The target is the Topo IIA-type catalytic domain of mouse meiotic recombination protein SPO11.

Target sequence: ASSSEVLTAIENIIQDIIKSLARNEVPAFTIDNRSSWENIMFDDSVGLRMIPQCTTRKIRSDSPKSVKKFALILKVLSMIYKLIQSDTYATKRDIYYTDSQLFGNQAAVDSAIDDISCMLKVPRRSLHVLSTSKGL

Starting minibinder: SRLAVAVAQRLVIVKRYSDQLAKGKLKDKKEDEYTTKIFISLFNLLVGMIERSKDKKEKAYLRRQALNIFPRLEQAEKRIKAQ

Here is the predicted structure of the unmutated complex.
Amino acid sequence: ASSSEVLTAIENIIQDIIKSLARNEVPAFTIDNRSSWENIMFDDSVGLRMIPQCTTRKIRSDSPKSVKKFALILKVLSMIYKLIQSDTYATKRDIYYTDSQLFGNQAAVDSAIDDISCMLKVPRRSLHVLSTSKGL
Amino acid sequence: SRLAVAVAQRLVIVKRYSDQLAKGKLKDKKEDEYTTKIFISLFNLLVGMIERSKDKKEKAYLRRQALNIFPRLEQAEKRIKAQ
């Protein structure tokens, strides 16, 4: 996906959040479940692939169970938006150190990036976040 | 232009509040802390969207939404000053 397409996809999510707030409704993310064999099927032509319409889960902004995750995803989204808008890149470690108290550990950053990739339906490299050391 | 100045002034407030949160100086509940971070992130995204937009009507709408978030950040700042 092009940078313009990724930015537009993020903007659509933000518009949905704004609309929820305007309607006095709880903003939430809807994210595909991506970790189960139930989401993988065998295809005679390509082998294993993800089921196009996976089950989904919601991450709500008003629940004690999920408000941290919502804040974490939205923080990473804001950083990705800025990276793409300025045509720059950051490592997962760079992201973590912007607010280590919020993230808690590197795995939380990794999980948020995976969730965003699934939510936007784009490959991770389109998010301008490097998953390994530069230039290897 | 008045809106542009108001947005710039509010970005300074958002940055100051975000810096205090990162230093652990706010004594809000964890849920209140996360809610504040949500609005800071949303505000930053709206600013980026304003900068990218080429549609005058869309810019005006996005500016309105960004300003609607500010009272909640201002209220949190007042709580910090009261401590």

All structures and binding changes here are computational predictions, not measurements.

## Step 1: Along helix 2

The binder's second helix takes four substitutions: lysine 37 to methionine, isoleucine 38 to leucine, glutamate 51 to serine and arginine 52 to valine. What they do, basically, is cut predicted binding sharply, so the starting design stays.

Originally, Lys37 forms a salt bridge with the target's Asp99, and Arg52 forms one with its Glu11. Ile38 nestles against the target's Phe70, Ala71 and Leu74, while Glu51 only grazes its Gln85. The variant cannot be placed reliably on SPO11, perhaps because both positive charges are gone.

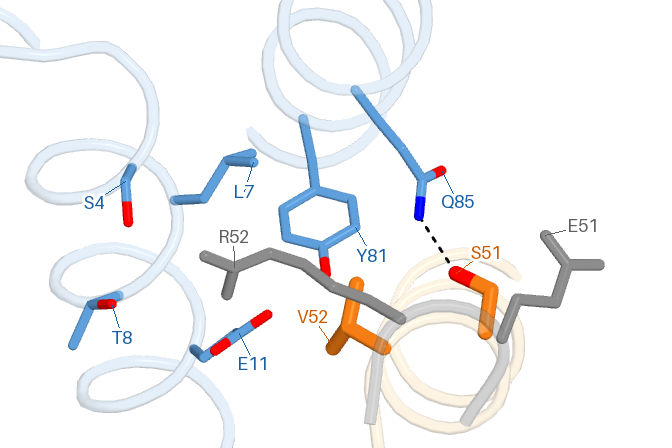
Arginine 52 to valine and glutamate 51 to serine, with old side chains gray, new ones orange, and target residues, including Ser4, Glu11 and Gln85, blue. These views use one predicted model apiece and draw its polar contacts as dashes; a bond that most other predictions lack is treated as absent in the text.

## Step 2: Reshaping side chains

Changing tyrosine 34 to leucine, threonine 35 to isoleucine, lysine 37 to arginine and leucine 45 to isoleucine is about neutral for predicted binding. The set is not kept.

Leu34 retains the tyrosine's contacts with target Val67 and Lys68, and Arg37 preserves the bridge to target Asp99. Ile45 still lies against the target's Ile14, Ser78 and Tyr81, trading Leu74 for Leu77, while Ile35 finds no lasting partner. The chemistry changes little, which may explain the tie.

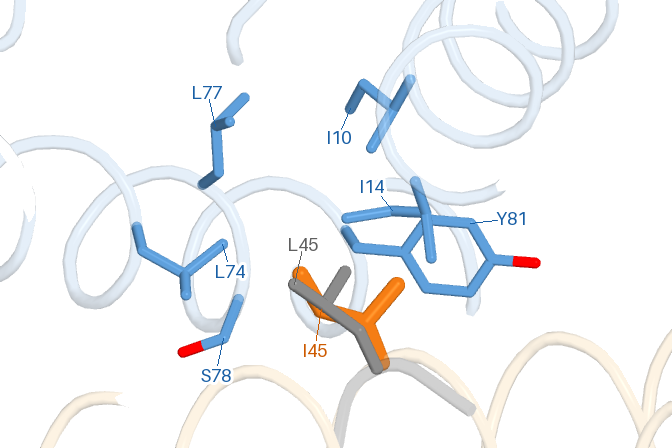
Leucine 45 to isoleucine among target Ile14, Leu74, Leu77 and Tyr81.

## Step 3: Added bulk at 34 and 48

Tyrosine 34 to tryptophan with glycine 48 to asparagine: a large predicted impairment, leaving the start in place.

Trp34 keeps the tyrosine's partners and adds target Ala71. Asn48 keeps the backbone hydrogen bond to target Gln85 and also touches SPO11's Tyr81. Elsewhere, though, binder Glu31, Leu45 and Met49 lose target Pro64, Leu74 and Ile14, respectively. The extra bulk may disturb how the helix sits.

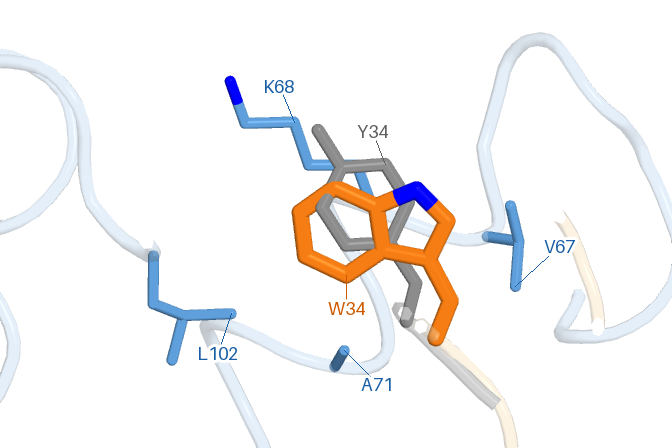
Tyrosine 34 to tryptophan beside target Val67, Lys68, Ala71 and Leu102.

## Step 4: Positions 35 and 37

Next come threonine 35 to glutamine and lysine 37 to arginine. Their effect is to boost predicted binding, making this the best design so far.

Thr35 merely brushes target Val67, whereas the longer Gln35 hydrogen-bonds to the backbone of Ser61 in a target loop. Arg37 engages the target's Asp99 and Leu102, as lysine does. The new hydrogen bond is a plausible reason, although neither substitution is tested alone.

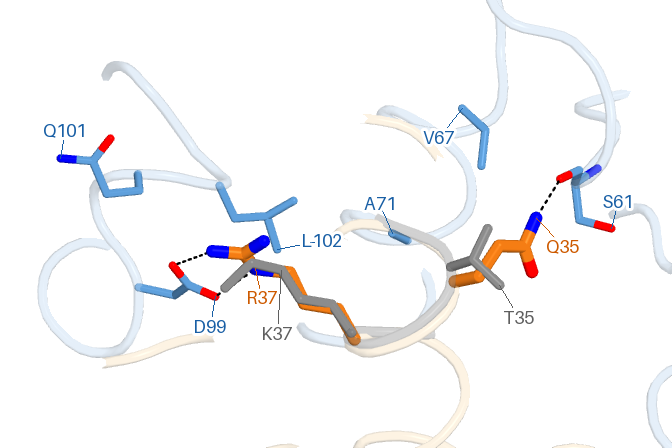
Threonine 35 to glutamine and lysine 37 to arginine, with target Ser61, Asp99 and Leu102.

## Step 5: Two glutamines

Changing glutamine 9 to glutamate and glutamine 65 to lysine is unfavorable for predicted binding, so the step 4 design stands.

Neither position holds on to SPO11, before or after. Binder Arg10 now sits near the like-charged target Lys19, and binder Met49 exchanges target Ile14 for Gln15, so the cost may be indirect.

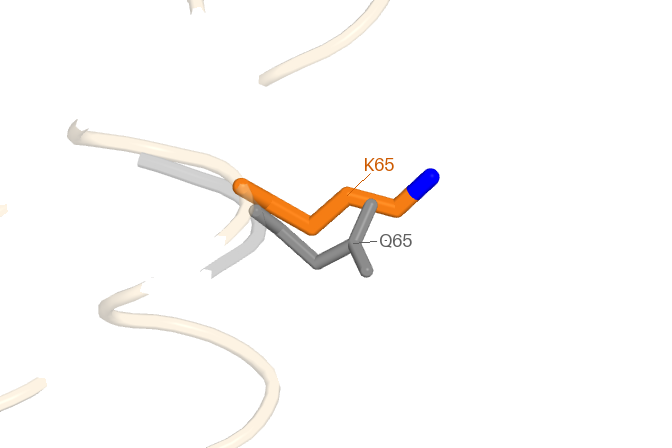
Glutamine 65 to lysine, with no target residue near enough to draw.

## Step 6: Rings on helix 2

Glutamine 35 to tyrosine, arginine 37 to histidine, serine 41 to histidine and isoleucine 80 to asparagine: a severe predicted setback, and none is retained.

His37 still touches target Leu102 but loses the salt bridge to Asp99, as might be expected of a shorter, mostly neutral side chain. Tyr35 keeps the bond to target Ser61, and position 80 stays off the interface. Where the small Ser41 meets only target Leu74, His41 also reaches Lys75 and Ser78. Lost charge or crowding could outweigh the added contacts.

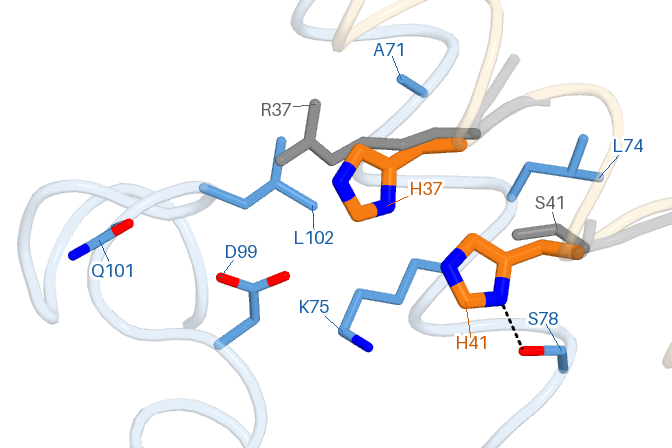
Serine 41 to histidine and arginine 37 to histidine, with target Leu74, Lys75, Ser78 and Asp99.

## Step 7: Polar residues for leucines

This step changes glutamate 31 to asparagine, leucine 42 to glutamate and leucine 45 to asparagine. In short, they slash modelled binding and are set aside.

Glu31 is marginal here, but Leu42 rests on the target's Ile17 and Leu74, and Leu45 on its Ile14, Ser78 and Tyr81. The variant has no trustworthy bound structure. Polar groups are costly to take out of water, and this largely hydrophobic surface probably offers little in return.

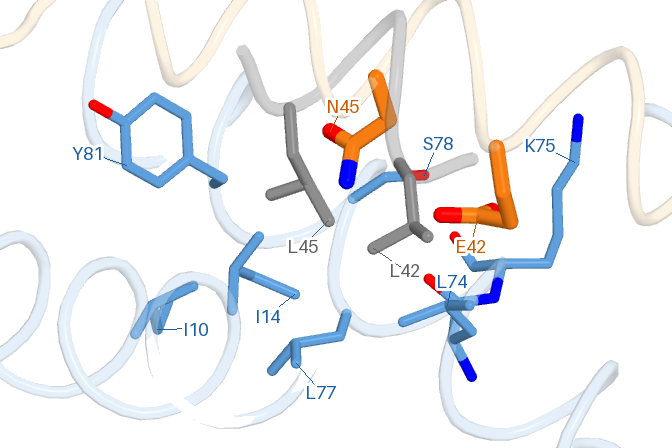
Leucine 42 to glutamate and leucine 45 to asparagine, with target Ile14, Leu74 and Tyr81.

## Step 8: Positions 34, 37 and 45

Together, tyrosine 34 to leucine, arginine 37 to tyrosine and leucine 45 to isoleucine are roughly neutral for computed binding. Step 4 remains the best design so far.

Leu34 gives up target Ala71 and Leu102, Tyr37 replaces the salt bridge to target Asp99 with a hydrogen bond, and Ile45 adds target Leu77. In this combination, at least, a charge at 37 appears dispensable.

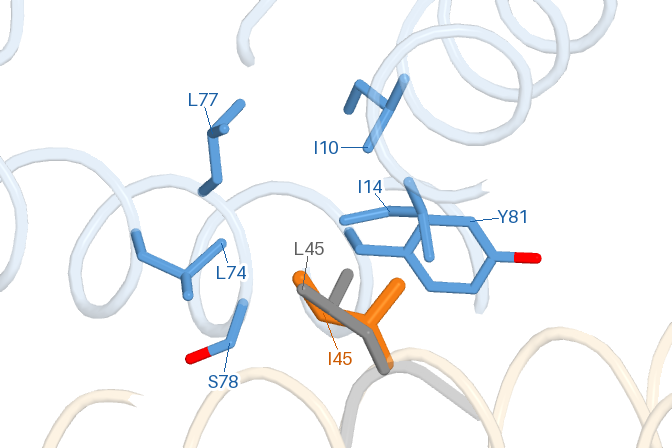
Leucine 45 to isoleucine beside target Ile14, Leu77, Ser78 and Tyr81.

## Step 9: Redistributing bulk

Valine 14 to arginine, glutamate 31 to arginine, leucine 45 to serine and glycine 48 to tyrosine: a large expected loss, so nothing carries forward.

Binder Arg14 loses the valine's contact with target Ile18, while Arg31 bonds to the backbone of target Asp62. Ser45 keeps only target Ile14, and Tyr48 spreads over the target's Ser78, Tyr81 and Lys82. The binder shifts on SPO11, possibly because shrinking 45 and enlarging 48 spoils the fit.

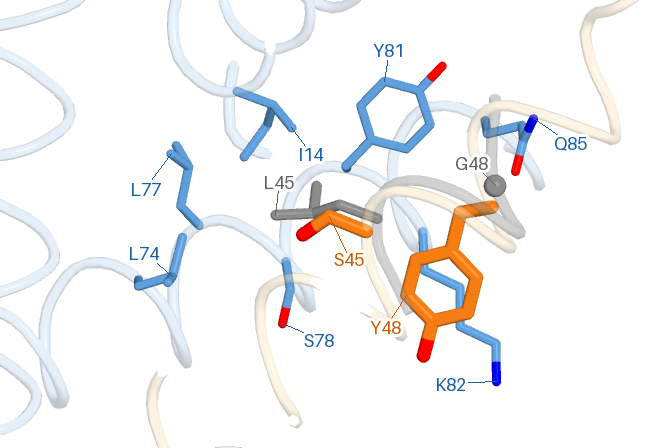
Leucine 45 to serine and glycine 48 to tyrosine, with target Ile14, Tyr81, Lys82 and Gln85.

## Step 10: Helices 1 and 2

The substitutions are arginine 10 to methionine, tyrosine 17 to valine, glycine 48 to serine and methionine 49 to arginine. What they do is reduce predicted binding, and they are dropped.

Met10 loses the arginine's hydrogen bond to target Gln15, and Val17 no longer reaches target Leu21. Ser48 adds contact with target Tyr81. Arg49 gains a salt bridge to target Glu11 but leaves Ile14, while binder Arg52 loses its bond to target Ser4. Apparently the new bridge cannot cover the losses.

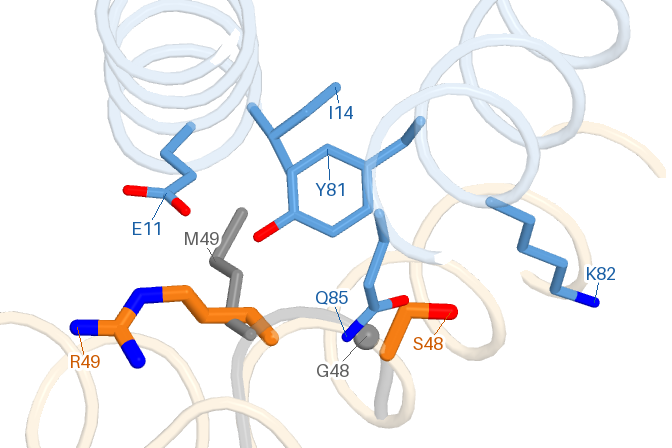
Methionine 49 to arginine and glycine 48 to serine, with target Glu11, Ile14 and Tyr81.

## Step 11: Three charged positions

Changing glutamate 31 to histidine, arginine 37 to lysine and arginine 52 to asparagine is strongly unfavorable for predicted binding. Step 4 still leads.

His31 touches target Asp62 and Val67, and Lys37 maintains the bridge to target Asp99. Asn52 hydrogen-bonds to the target's Tyr81 and Gln85, abandoning the arginine's partners Ser4, Leu7 and Glu11. Losing that reach and charge is the likeliest explanation, though it is not isolated.

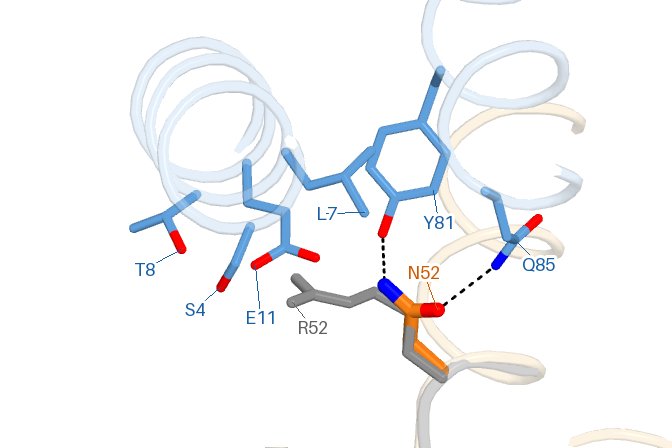
Arginine 52 to asparagine among target Ser4, Glu11, Tyr81 and Gln85.

## Step 12: Positions 8, 10 and 45

Alanine 8 to aspartate, arginine 10 to glutamine and leucine 45 to isoleucine: a predicted impairment, and not adopted.

Position 8 has no stable partner either way, and Gln10 loses the arginine's hold on target Gln15 and Ile18. Ile45 again adds target Leu77. Since it also appears in two neutral variants, suspicion falls more on the helix 1 substitutions.

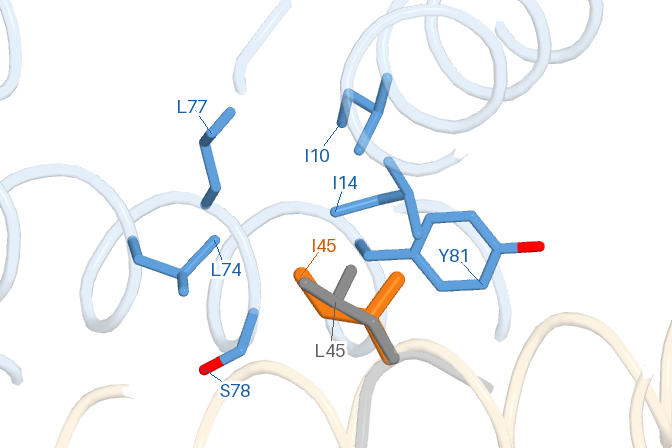
Leucine 45 to isoleucine, with target Ile14, Leu77 and Tyr81.

## Step 13: Positions 34, 35 and 37

Here the changes are tyrosine 34 to leucine, glutamine 35 to methionine and arginine 37 to tyrosine. Basically, they trim predicted binding slightly, leaving step 4 ahead.

Leu34 and Tyr37 make the same contacts as in step 8, while Met35 gives up the hydrogen bond to target Ser61. That fits a modest role for the bond, though the two variants also differ at binder position 45.

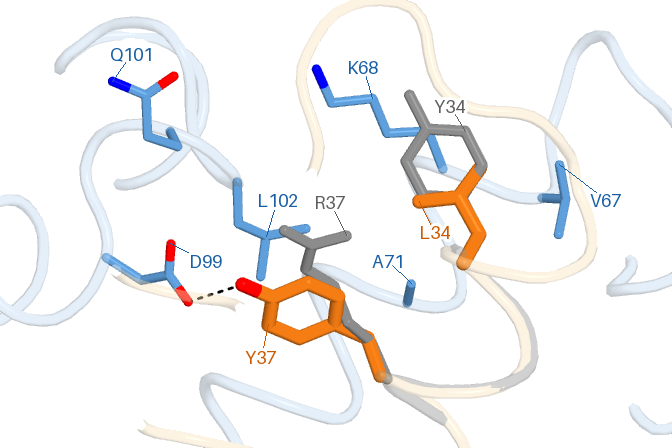
Tyrosine 34 to leucine and arginine 37 to tyrosine, with target Val67, Lys68, Asp99 and Leu102.

## Step 14: Along helix 3

Changing glutamate 58 to threonine, arginine 63 to glutamate, glutamine 65 to lysine and asparagine 68 to alanine is favorable for predicted binding. This becomes the best design so far.

None of these positions has a lasting target contact beforehand. Afterward, only Lys65 does, leaning on target Ile18, presumably through its long hydrocarbon stem. Binder Met49 also picks up target Gln15. Lys65 makes no such contact in the unfavorable step 5, so its value probably depends on its company.

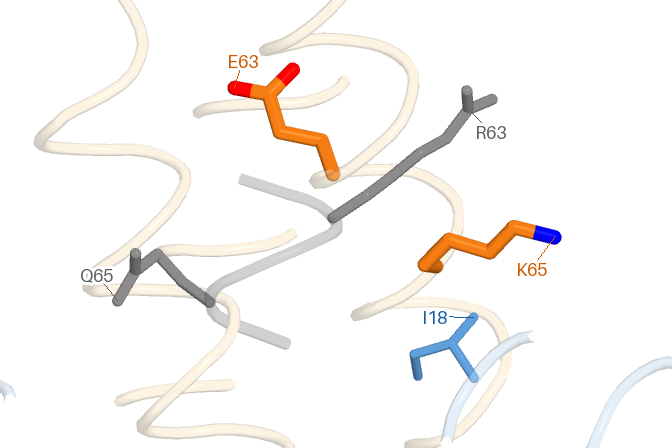
Glutamine 65 to lysine and arginine 63 to glutamate, with target Ile18 and the old binder overlaid on the new pose.

## Step 15: Helices 1 and 3

Leucine 11 to histidine, glutamine 75 to lysine and glutamate 77 to valine: a predicted improvement, and all three carry forward.

None steadily touches SPO11 in either form, so their own contacts do not explain the gain. Binder Arg72 now rests on target Leu21 and hydrogen-bonds to its backbone, and binder Tyr34 gains target Ala71. A subtle adjustment of the helices could be responsible.

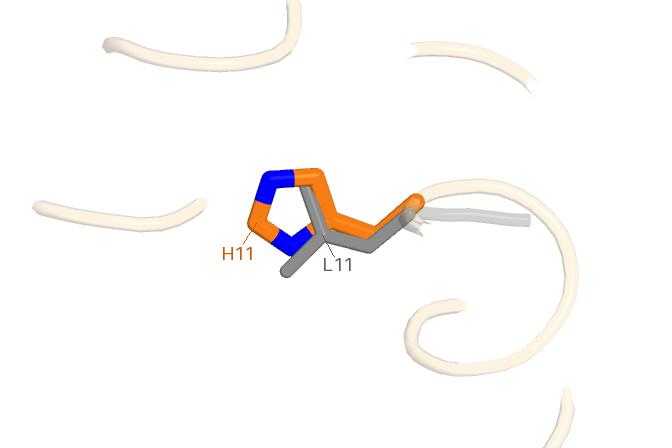
Leucine 11 to histidine, with no target residue close enough to show.

## Step 16: Positions 28, 36, 39 and 56

This set is aspartate 28 to glycine, threonine 36 to alanine, phenylalanine 39 to tyrosine and lysine 56 to proline. It essentially leaves computed binding as it was, so step 15 stays ahead.

Phe39 only skims target Leu21, and Tyr39 has no firm contact. The other positions stay clear of SPO11, which probably explains the small effect despite some shuffling of contacts at binder Tyr34 and Leu42.

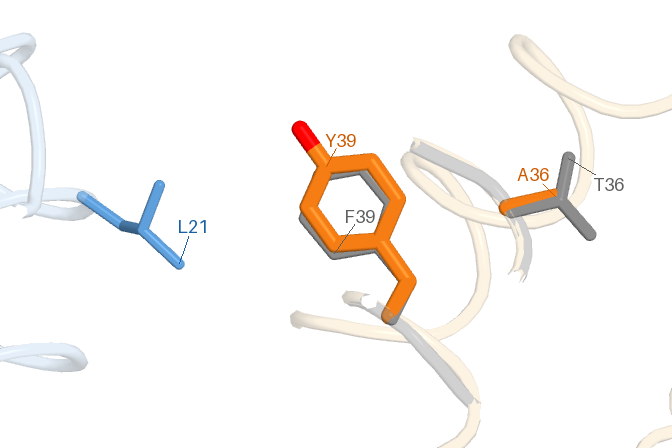
Phenylalanine 39 to tyrosine and threonine 36 to alanine, with target Leu21.

## Step 17: Positions 38, 52 and 72

Changing isoleucine 38 to leucine, arginine 52 to phenylalanine and arginine 72 to leucine is highly unfavorable for predicted binding, and the set is discarded.

No dependable pose emerges. Hydrophobic side chains cannot reproduce Arg52's polar bonds to target Ser4 and Glu11, or Arg72's bond to the backbone of target Leu21. Leucine's different branching may also fit less well than Ile38 against target Phe70, Ala71 and Leu74.

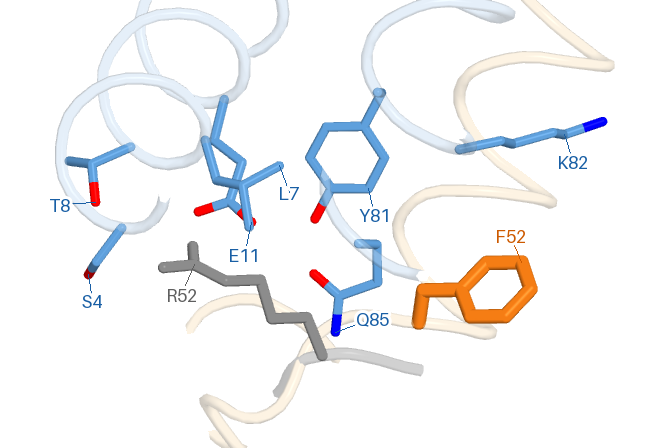
Arginine 52 to phenylalanine, with target Ser4, Leu7, Glu11 and Tyr81.

## Step 18: Positions 34 and 37

Tyrosine 34 to leucine and arginine 37 to tyrosine, now by themselves: a large predicted impairment, so step 15 holds.

Leu34 loses target Leu102, and Tyr37 again trades the salt bridge to target Asp99 for a hydrogen bond. Farther away, binder Leu42 loses target Ile14 and Ile18, and binder Arg10 approaches the like-charged target Lys82. Variants with this pair lose little or nothing in steps 8 and 13, suggesting that its cost depends on the surrounding sequence.

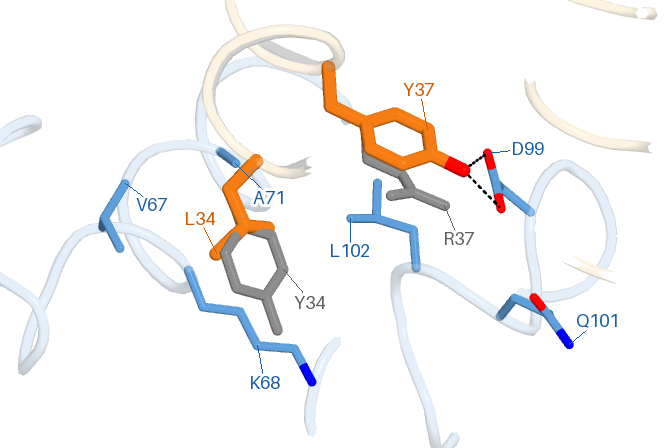
Tyrosine 34 to leucine and arginine 37 to tyrosine beside target Val67, Ala71, Asp99 and Leu102.

## What SPO11 wants from a binder

The best design overall combines steps 4, 14 and 15. It has a confidently modelled interface and is predicted to bind far better than the start.

Final sequence: SRLAVAVAQRHVIVKRYSDQLAKGKLKDKKEDEYQTRIFISLFNLLVGMIERSKDKKTKAYLERKALAIFPRLEKAVKRIKAQ

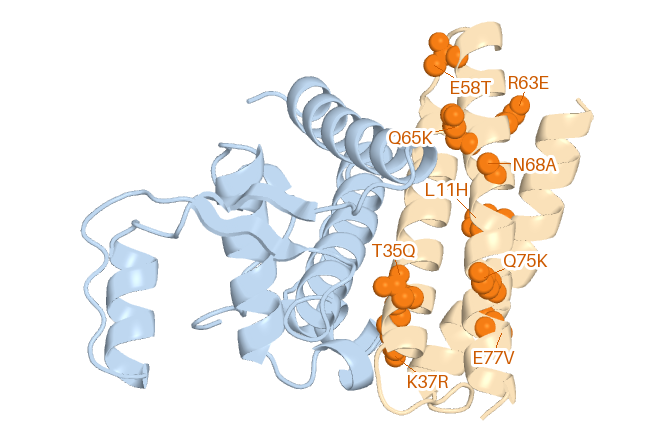
The final complex, with the target pale blue, the binder pale orange and side chains that differ from the start as orange spheres.

The predictions favor an interface carried by binder helix 2. Its hydrophobic Ile38, Leu42, Leu45 and Met49 cover the target surface around Ile14, Leu74 and Tyr81, with small residues at binder positions 41 and 48. At one end, Arg52 pairs with target Glu11. At the other, Arg37 pairs with target Asp99, Tyr34 lies across target Val67 and Leu102, and Gln35 hydrogen-bonds to target Ser61. From helix 3, the long Lys65 and Arg72 reach target Ile18 and Leu21.

Because substitutions come in groups, the warnings are inferences. The predictions argue against polar residues at binder positions 42 and 45, extra bulk at 41 and 48, tryptophan at 34 and replacing Arg52. They also favor keeping Tyr34 and Arg37 together, since replacements tolerated in one design can be costly in another.